# Replacements in a nanobody modelled against a HicA family toxin

The target was a type II toxin-antitoxin system HicA family toxin from Actinomycetes.

Target sequence: MTKRQKLLRNIRRQAKKTGVSYRETEGGRHTIVHLGIGRPVPIPRHNEIPERTTEAIYKETEEYLGKRWWKQ

Starting nanobody: DVQLVESGGGLVQPGGSLRLSCAASGFTLRTNDVGWFRQAPGKEREFIGAISRGGDNPYYAVSEKGRFTISRDNSKNTLYLQMNSLRPEDTAVYYCAAGVEYRSGGREVLKRYWGQGTLVTVSS

Predicted structure:
């Protein structure tokens, strides 16, 4: 399990490091992360996120933030 | 009334260069995220690069190998893509895109807008 706030913080830090805009908006049961003009990335609102879901979320960001950036 | 209109596509020989333009209306490029995508036949739309709102420095997809340069002319509200050392695999429809914020029902909404695309064909 990964804490939701840690996941969001990791993505935000990487976006800042790479010069990519980071924004959050609220949709239904998810927070929506926007990485510049990239595809919106939905984040569950649960405090703890399963590791498979965490990995899937990181993979959605990879196109914009760098190949396997979260494993560096 | 947000519009993005790409131009500058055409037929070019391998190794050649081409400059694409994207004229924007209904919003200001400088204050919004803007960038380029492309879609080759039978493939999914691929991110090329972008300029963040309020910034001047473009960033590029991991796969970009330094042949493409993105620039923005704020006085003309126009985004550019300079493509050099073109290869047949660069053949695609090239799209300009923007992320524009607005308020709807008292909430901030971020909407992604697309141009109609301009075809670039790289062939000997």
């Amino acid at each position: 399990m990964t804490k939701r706030q840690k996941l969001l913080r990791n993505i935000r830090r990487q976006a800042k490091k790479t010069g990519v805009s980071y924004r959050e908006t609220e949709g239904g049961r998810h927070t929506i992360v926007h990485l510049g003009i990239g595809r919106p990335v939905p984040i569950p609102r649960h405090n703890e996120i399963p590791e498979r879901t965490t990995e899937a979320i990181y993979k959605e960001t990879e196109e914009y933030l760098g190949k396997r950036w979260w494993k560096q | 009334d947000v519009q993005l209109v790409e131009s500058g596509g055409g037929l070019v020989q391998p190794g050649g260069s081409l400059r694409l333009s994207c004229a924007a209306s209904g919003f200001t490029l400088r204050t919004n995220d803007v960038g380029w995508f492309r879609q080759a036949p039978g493939k999914e739309r691929e991110f090329i690069g972008a300029i963040s709102r309020g910034g001047d420095n473009p960033y590029y997809a991991v796969s970009e190998k330094g042949r493409f340069t993105i620039s923005r002319d704020n006085s003309k509200n126009t985004l550019y893509l300079q493509m050099n050392s073109l290869r047949p695999e660069d053949t695609a429809v090239y799209y300009c895109a923007a992320g524009v914020e607005y308020r709807s029902g008292g909430r901030e909404v971020l909407k992604r807008y697309w141009g109609q695309g301009t075809l670039v064909t790289v062939s000997s």

All structures and binding outcomes described here were computed predictions, not measurements.

## 1. R112→Q

The nanobody's R112, in CDR3 (numbering is sequential along each chain), hydrogen-bonded to the backbone of target I37 and G38 and rested against I37. Replacing it with glutamine was predicted to be deleterious. The variant had no reliable pose, so its contacts could not explain the loss. The starting design remained the running best.

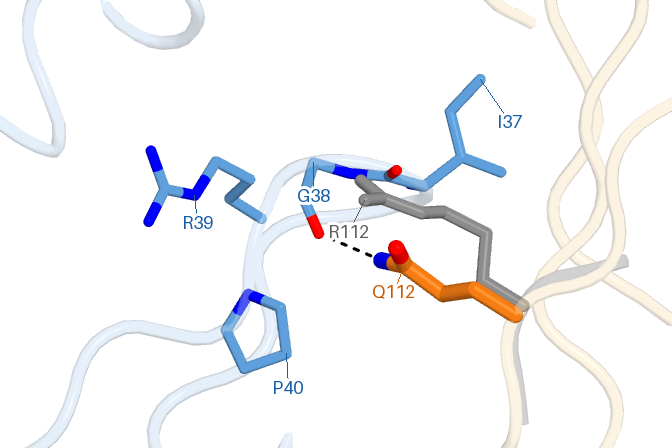
R112→Q beside target I37, G38, R39 and P40, with the old side chain gray, the new one orange and target residues blue. Only one of the repeated predictions is pictured each time, with dashes for its possible hydrogen bonds; the text follows the consensus of the predictions, so the two can differ.

## 2. G99→L

G99 in CDR3 only grazed target I37. With leucine in its place, the modelled interaction got stronger, and this variant became the running best.

L99 packed against target H34. Elsewhere, binder A61, A97 and L110 gained contacts with target E63, I37 and T25, respectively, while binder F47 lost its packing against E63. Leucine probably filled space that glycine had left empty, with the surrounding interface adjusting to it.

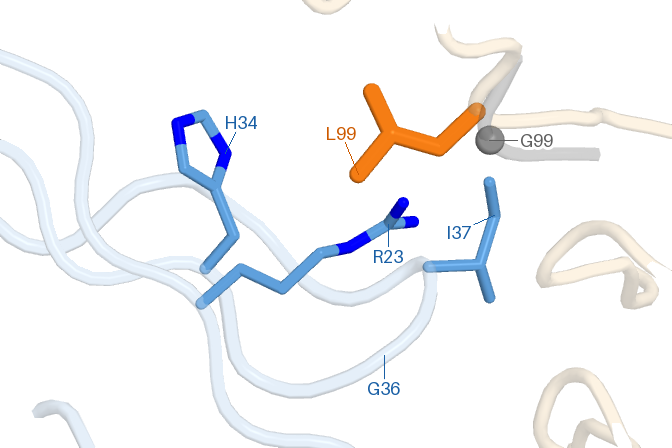
G99→L with target R23, H34, G36 and I37.

## 3. L99→E

The new L99, lying against target H34, was changed to glutamate. The modelled interaction weakened, and leucine was kept. E99 touched target I37 instead of H34. Binder D33 lost its salt bridge to target R23, and binder F47 and A61 lost their packing against target I37 and E63, respectively. A carboxylate is costly to remove from water and probably suited this spot less well than a hydrocarbon.

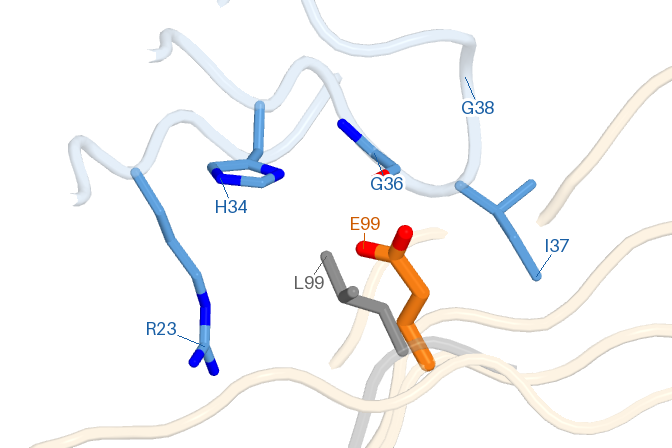
L99→E with target R23, H34, G36, I37 and G38.

## 4. G35→L

Leucine next replaced G35 in CDR1, which made only marginal contact with target I37. This was predicted to be strongly deleterious, and no dependable pose emerged. Unlike position 99, this glycine may have had no room for a large side chain, either within the nanobody or against the target.

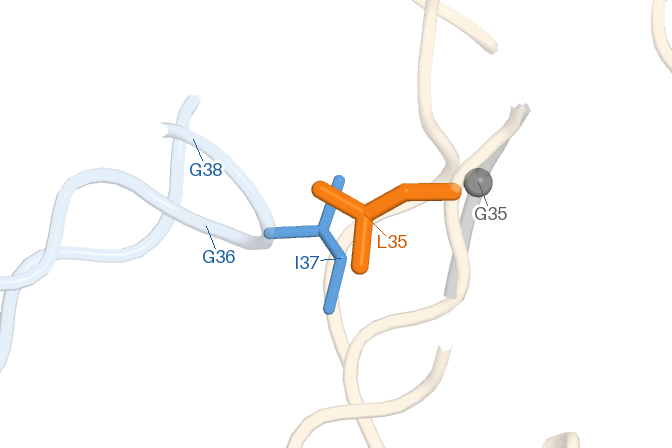
G35→L laid onto the earlier design's pose, near target G36, I37 and G38.

## 5. D33→S

D33 in CDR1 formed a salt bridge with target R23, hydrogen-bonded to S21 and sat against G36. When it became serine, the modelled interaction was much weaker, and the nanobody could not be placed with confidence. Serine can hydrogen-bond, but it is shorter and uncharged, so losing the partner for R23 was a likely cause.

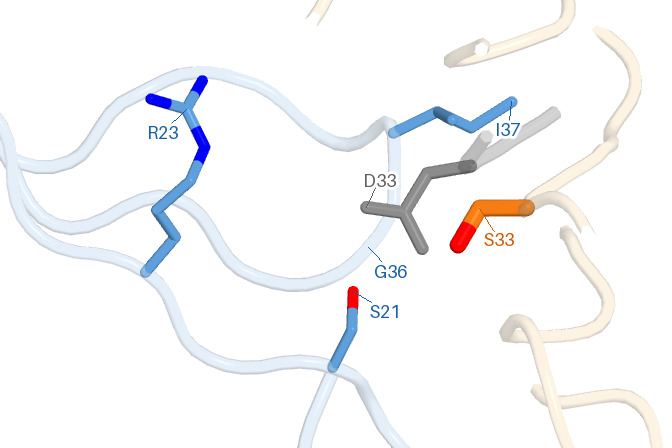
D33→S with target S21, R23, G36 and I37.

## 6. L99→N

This variant exchanged the binder's L99, which touched target H34, for asparagine. The replacement was predicted to be deleterious and left the pose uncertain. Asparagine is close to leucine in size, so this result, together with the glutamate variant, suggested that nonpolar character mattered here.

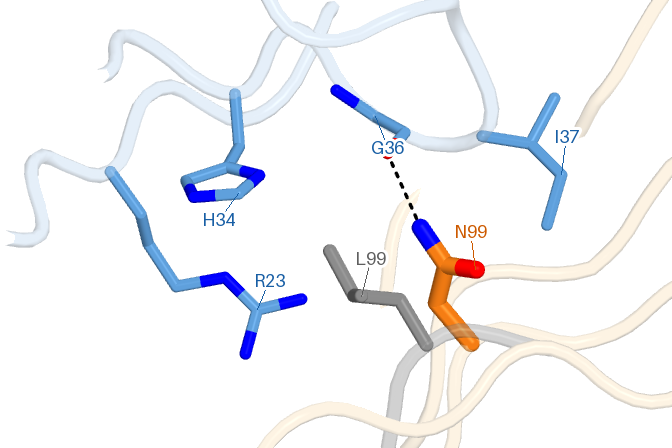
L99→N with target R23, H34, G36 and I37.

## 7. S52→D

S52 in CDR2 hydrogen-bonded to the backbone of target G19 and S21. Aspartate in its place made the modelled interaction far weaker, with no trustworthy pose to inspect. A small hydroxyl can both donate and accept hydrogen bonds close to a backbone. The larger carboxylate cannot donate, and it probably fitted poorly.

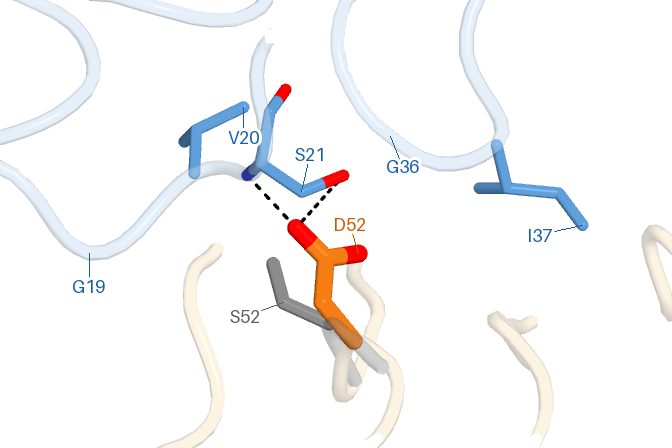
S52→D with target G19, V20, S21, G36 and I37.

## 8. A98→N

A98 in CDR3, which scarcely reached target I37, was replaced by asparagine. The predicted effect was deleterious.

N98 also only brushed I37. Binder F47 gained packing and a backbone hydrogen bond with target E63, but binder A61 lost contact with E63 and binder L99 with target H34. The larger side chain may have shifted CDR3 enough to pull the neighbouring leucine away.

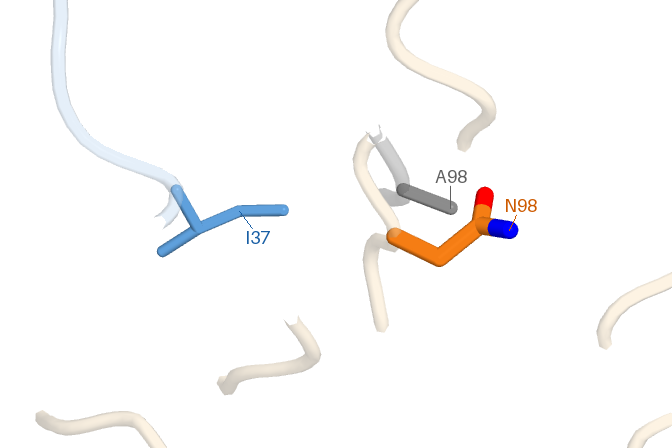
A98→N near target I37.

## 9. R112→T

In the running best, R112 still hydrogen-bonded to the backbone of target I37 and G38. Changing it to threonine weakened the modelled interaction. No convincing pose was found, though threonine was plausibly too short to reach that backbone.

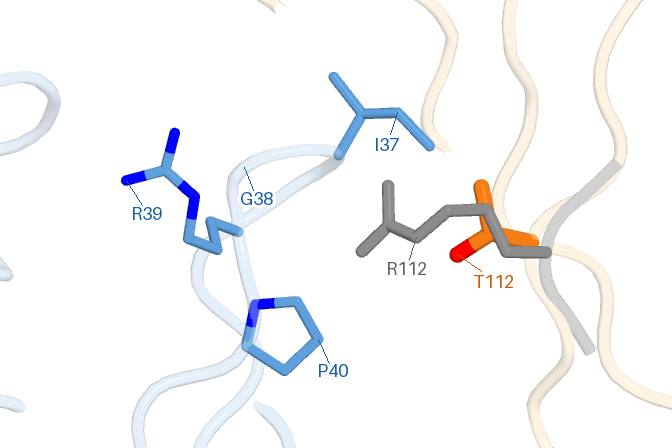
R112→T with target I37, G38, R39 and P40.

## 10. A98→S

Serine replaced the binder's A98, with its glancing contact to target I37. This was predicted to be neutral, and alanine was retained. S98 touched I37 just as lightly, and the other contacts held. Set beside the asparagine result, this suggested that the position tolerated some polarity provided the side chain stayed small.

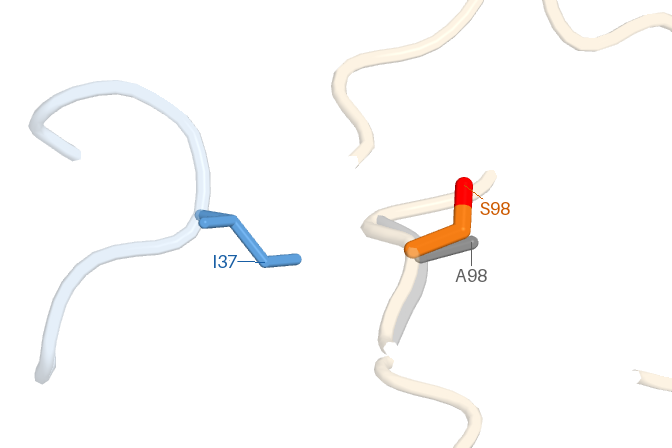
A98→S near target I37.

## 11. D33→T

The binder's D33, which engaged target S21, R23 and G36, was changed to threonine. The replacement was predicted to be strongly deleterious, and the complex had no well-defined arrangement. Neither hydroxyl side chain had stood in for aspartate, which pointed to a need for the carboxylate opposite R23.

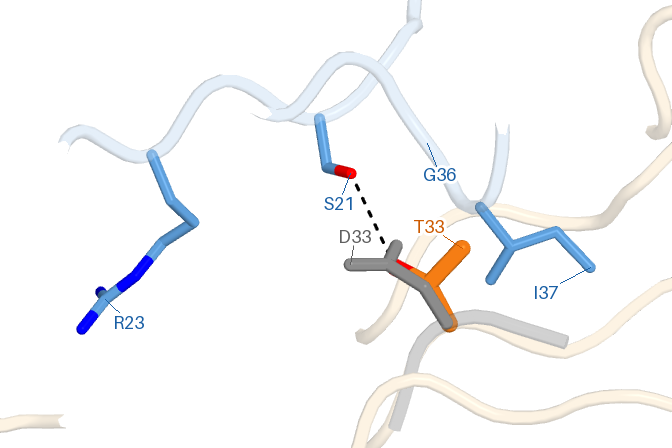
D33→T with target S21, R23, G36 and I37.

## 12. R53→H

R53 in CDR2 lay against target R23, bringing two positive charges close together. With histidine there, the modelled interaction got weaker.

H53 still touched R23, but binder A61 and V62 lost their contacts with target E63 and K67, respectively. Arginines can stack despite their like charges, and that packing may have helped position the nanobody. The contacts did not reveal how the effect reached the framework.

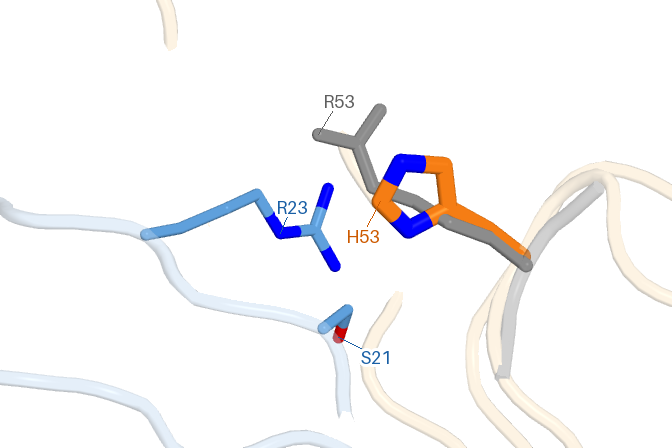
R53→H with target S21 and R23.

## 13. S52→M

Methionine took the place of the binder's S52, the hydrogen-bond partner of the target backbone at G19 and S21. The modelled interaction weakened greatly, and no pose could be trusted. Methionine, like aspartate, is larger than serine and lacks its hydroxyl, so crowding, lost hydrogen bonds or both could have been responsible.

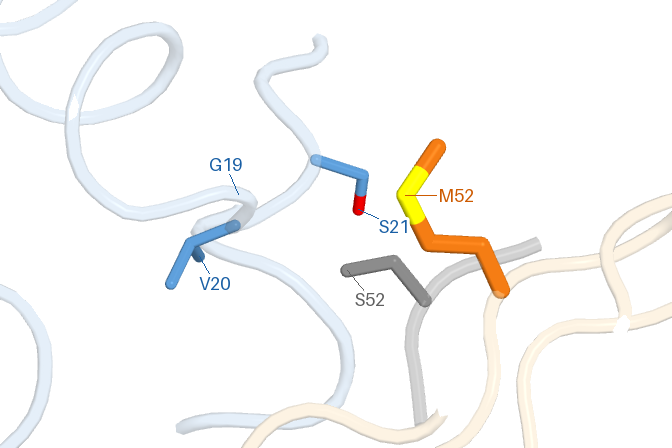
S52→M with target G19, V20 and S21.

## 14. R112→I

The binder's R112, bonded to the backbone of target I37 and G38, was replaced with isoleucine. This was predicted to be deleterious. I112 packed against I37 but made neither hydrogen bond, and nonpolar contact alone apparently did not make up the difference.

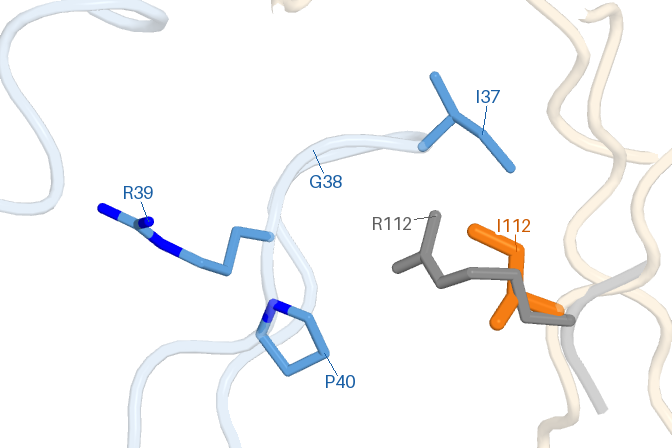
R112→I with target I37, G38, R39 and P40.

## 15. R112→Q

Glutamine again replaced the binder's R112, this time in the design carrying L99, where the arginine hydrogen-bonded to the backbone of target I37 and G38. The replacement was predicted to be beneficial, and the variant became the running best.

Q112 kept the hydrogen bond to the I37 backbone and also packed against that residue, although binder A97 lost its own contact with I37. Glutamine probably offered a combination of reach and polarity that threonine and isoleucine lacked. The same replacement had been predicted to be deleterious in the starting design, so its value appeared to depend on L99, perhaps through the way CDR3 sat on the target.

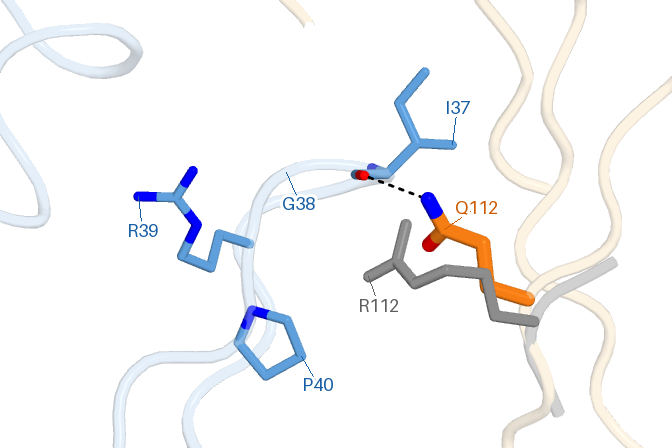
R112→Q with target I37, G38, R39 and P40.

## 16. E108→T

E108 in CDR3, which had no consistent contact with the target, was changed to threonine. The modelled interaction got stronger, and the replacement was carried forward. T108 made no lasting contact either, so direct contacts did not explain the gain. An effect on loop shape or overall charge was possible.

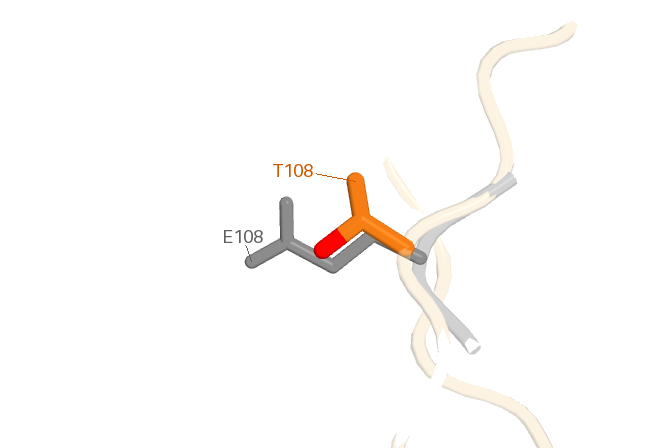
E108→T, with no target residue close enough to be drawn.

## The final design and what the target favored

The best design overall combined G99→L, R112→Q and E108→T: DVQLVESGGGLVQPGGSLRLSCAASGFTLRTNDVGWFRQAPGKEREFIGAISRGGDNPYYAVSEKGRFTISRDNSKNTLYLQMNSLRPEDTAVYYCAALVEYRSGGRTVLKQYWGQGTLVTVSS

Its modelled interaction was far stronger than that of the starting nanobody, and its interface was predicted with confidence.

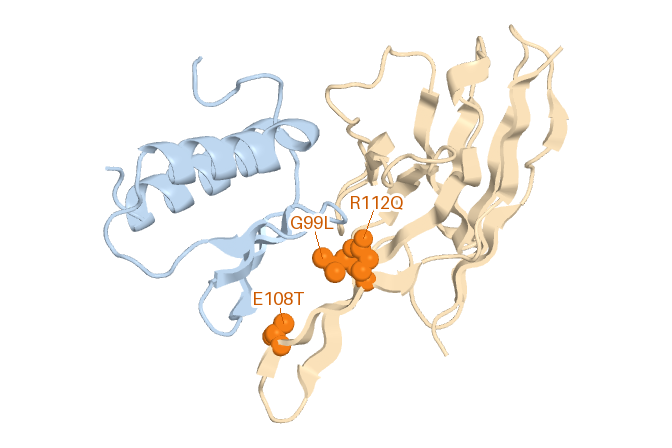
The whole final complex, with the target pale blue, the binder pale orange and the side chains of L99, T108 and Q112 as orange spheres.

The predictions favored precise polar partners for the target stretch from G19 to R23: aspartate at binder position 33 for S21 and R23, and serine at 52 for the backbone. Every replacement tried at either position carried a large predicted cost. Binder E101 supplied another salt bridge to R23, and arginine was preferred to histidine at binder position 53 despite the like charges.

They also favored nonpolar packing around target H34 and I37. Binder L99 and L110 covered H34, while binder F37, F47 and A50 surrounded I37. Binder position 112 did best with a long hydrogen-bond donor able to reach the I37 backbone, which meant arginine when 99 was glycine and glutamine when it was leucine. Threonine was preferred to glutamate at binder position 108, for reasons that remained unclear.

The binder's F47, A61, V62 and S63 met the target region from E63 to K67, and binder Y59 touched target V20, but none of these was varied, so their preferences remained untested. Among the positions that were varied, the predictions argued against bulk at 35 and 98, against polar side chains at 99, and against giving up the carboxylate at 33 or the small hydroxyl at 52.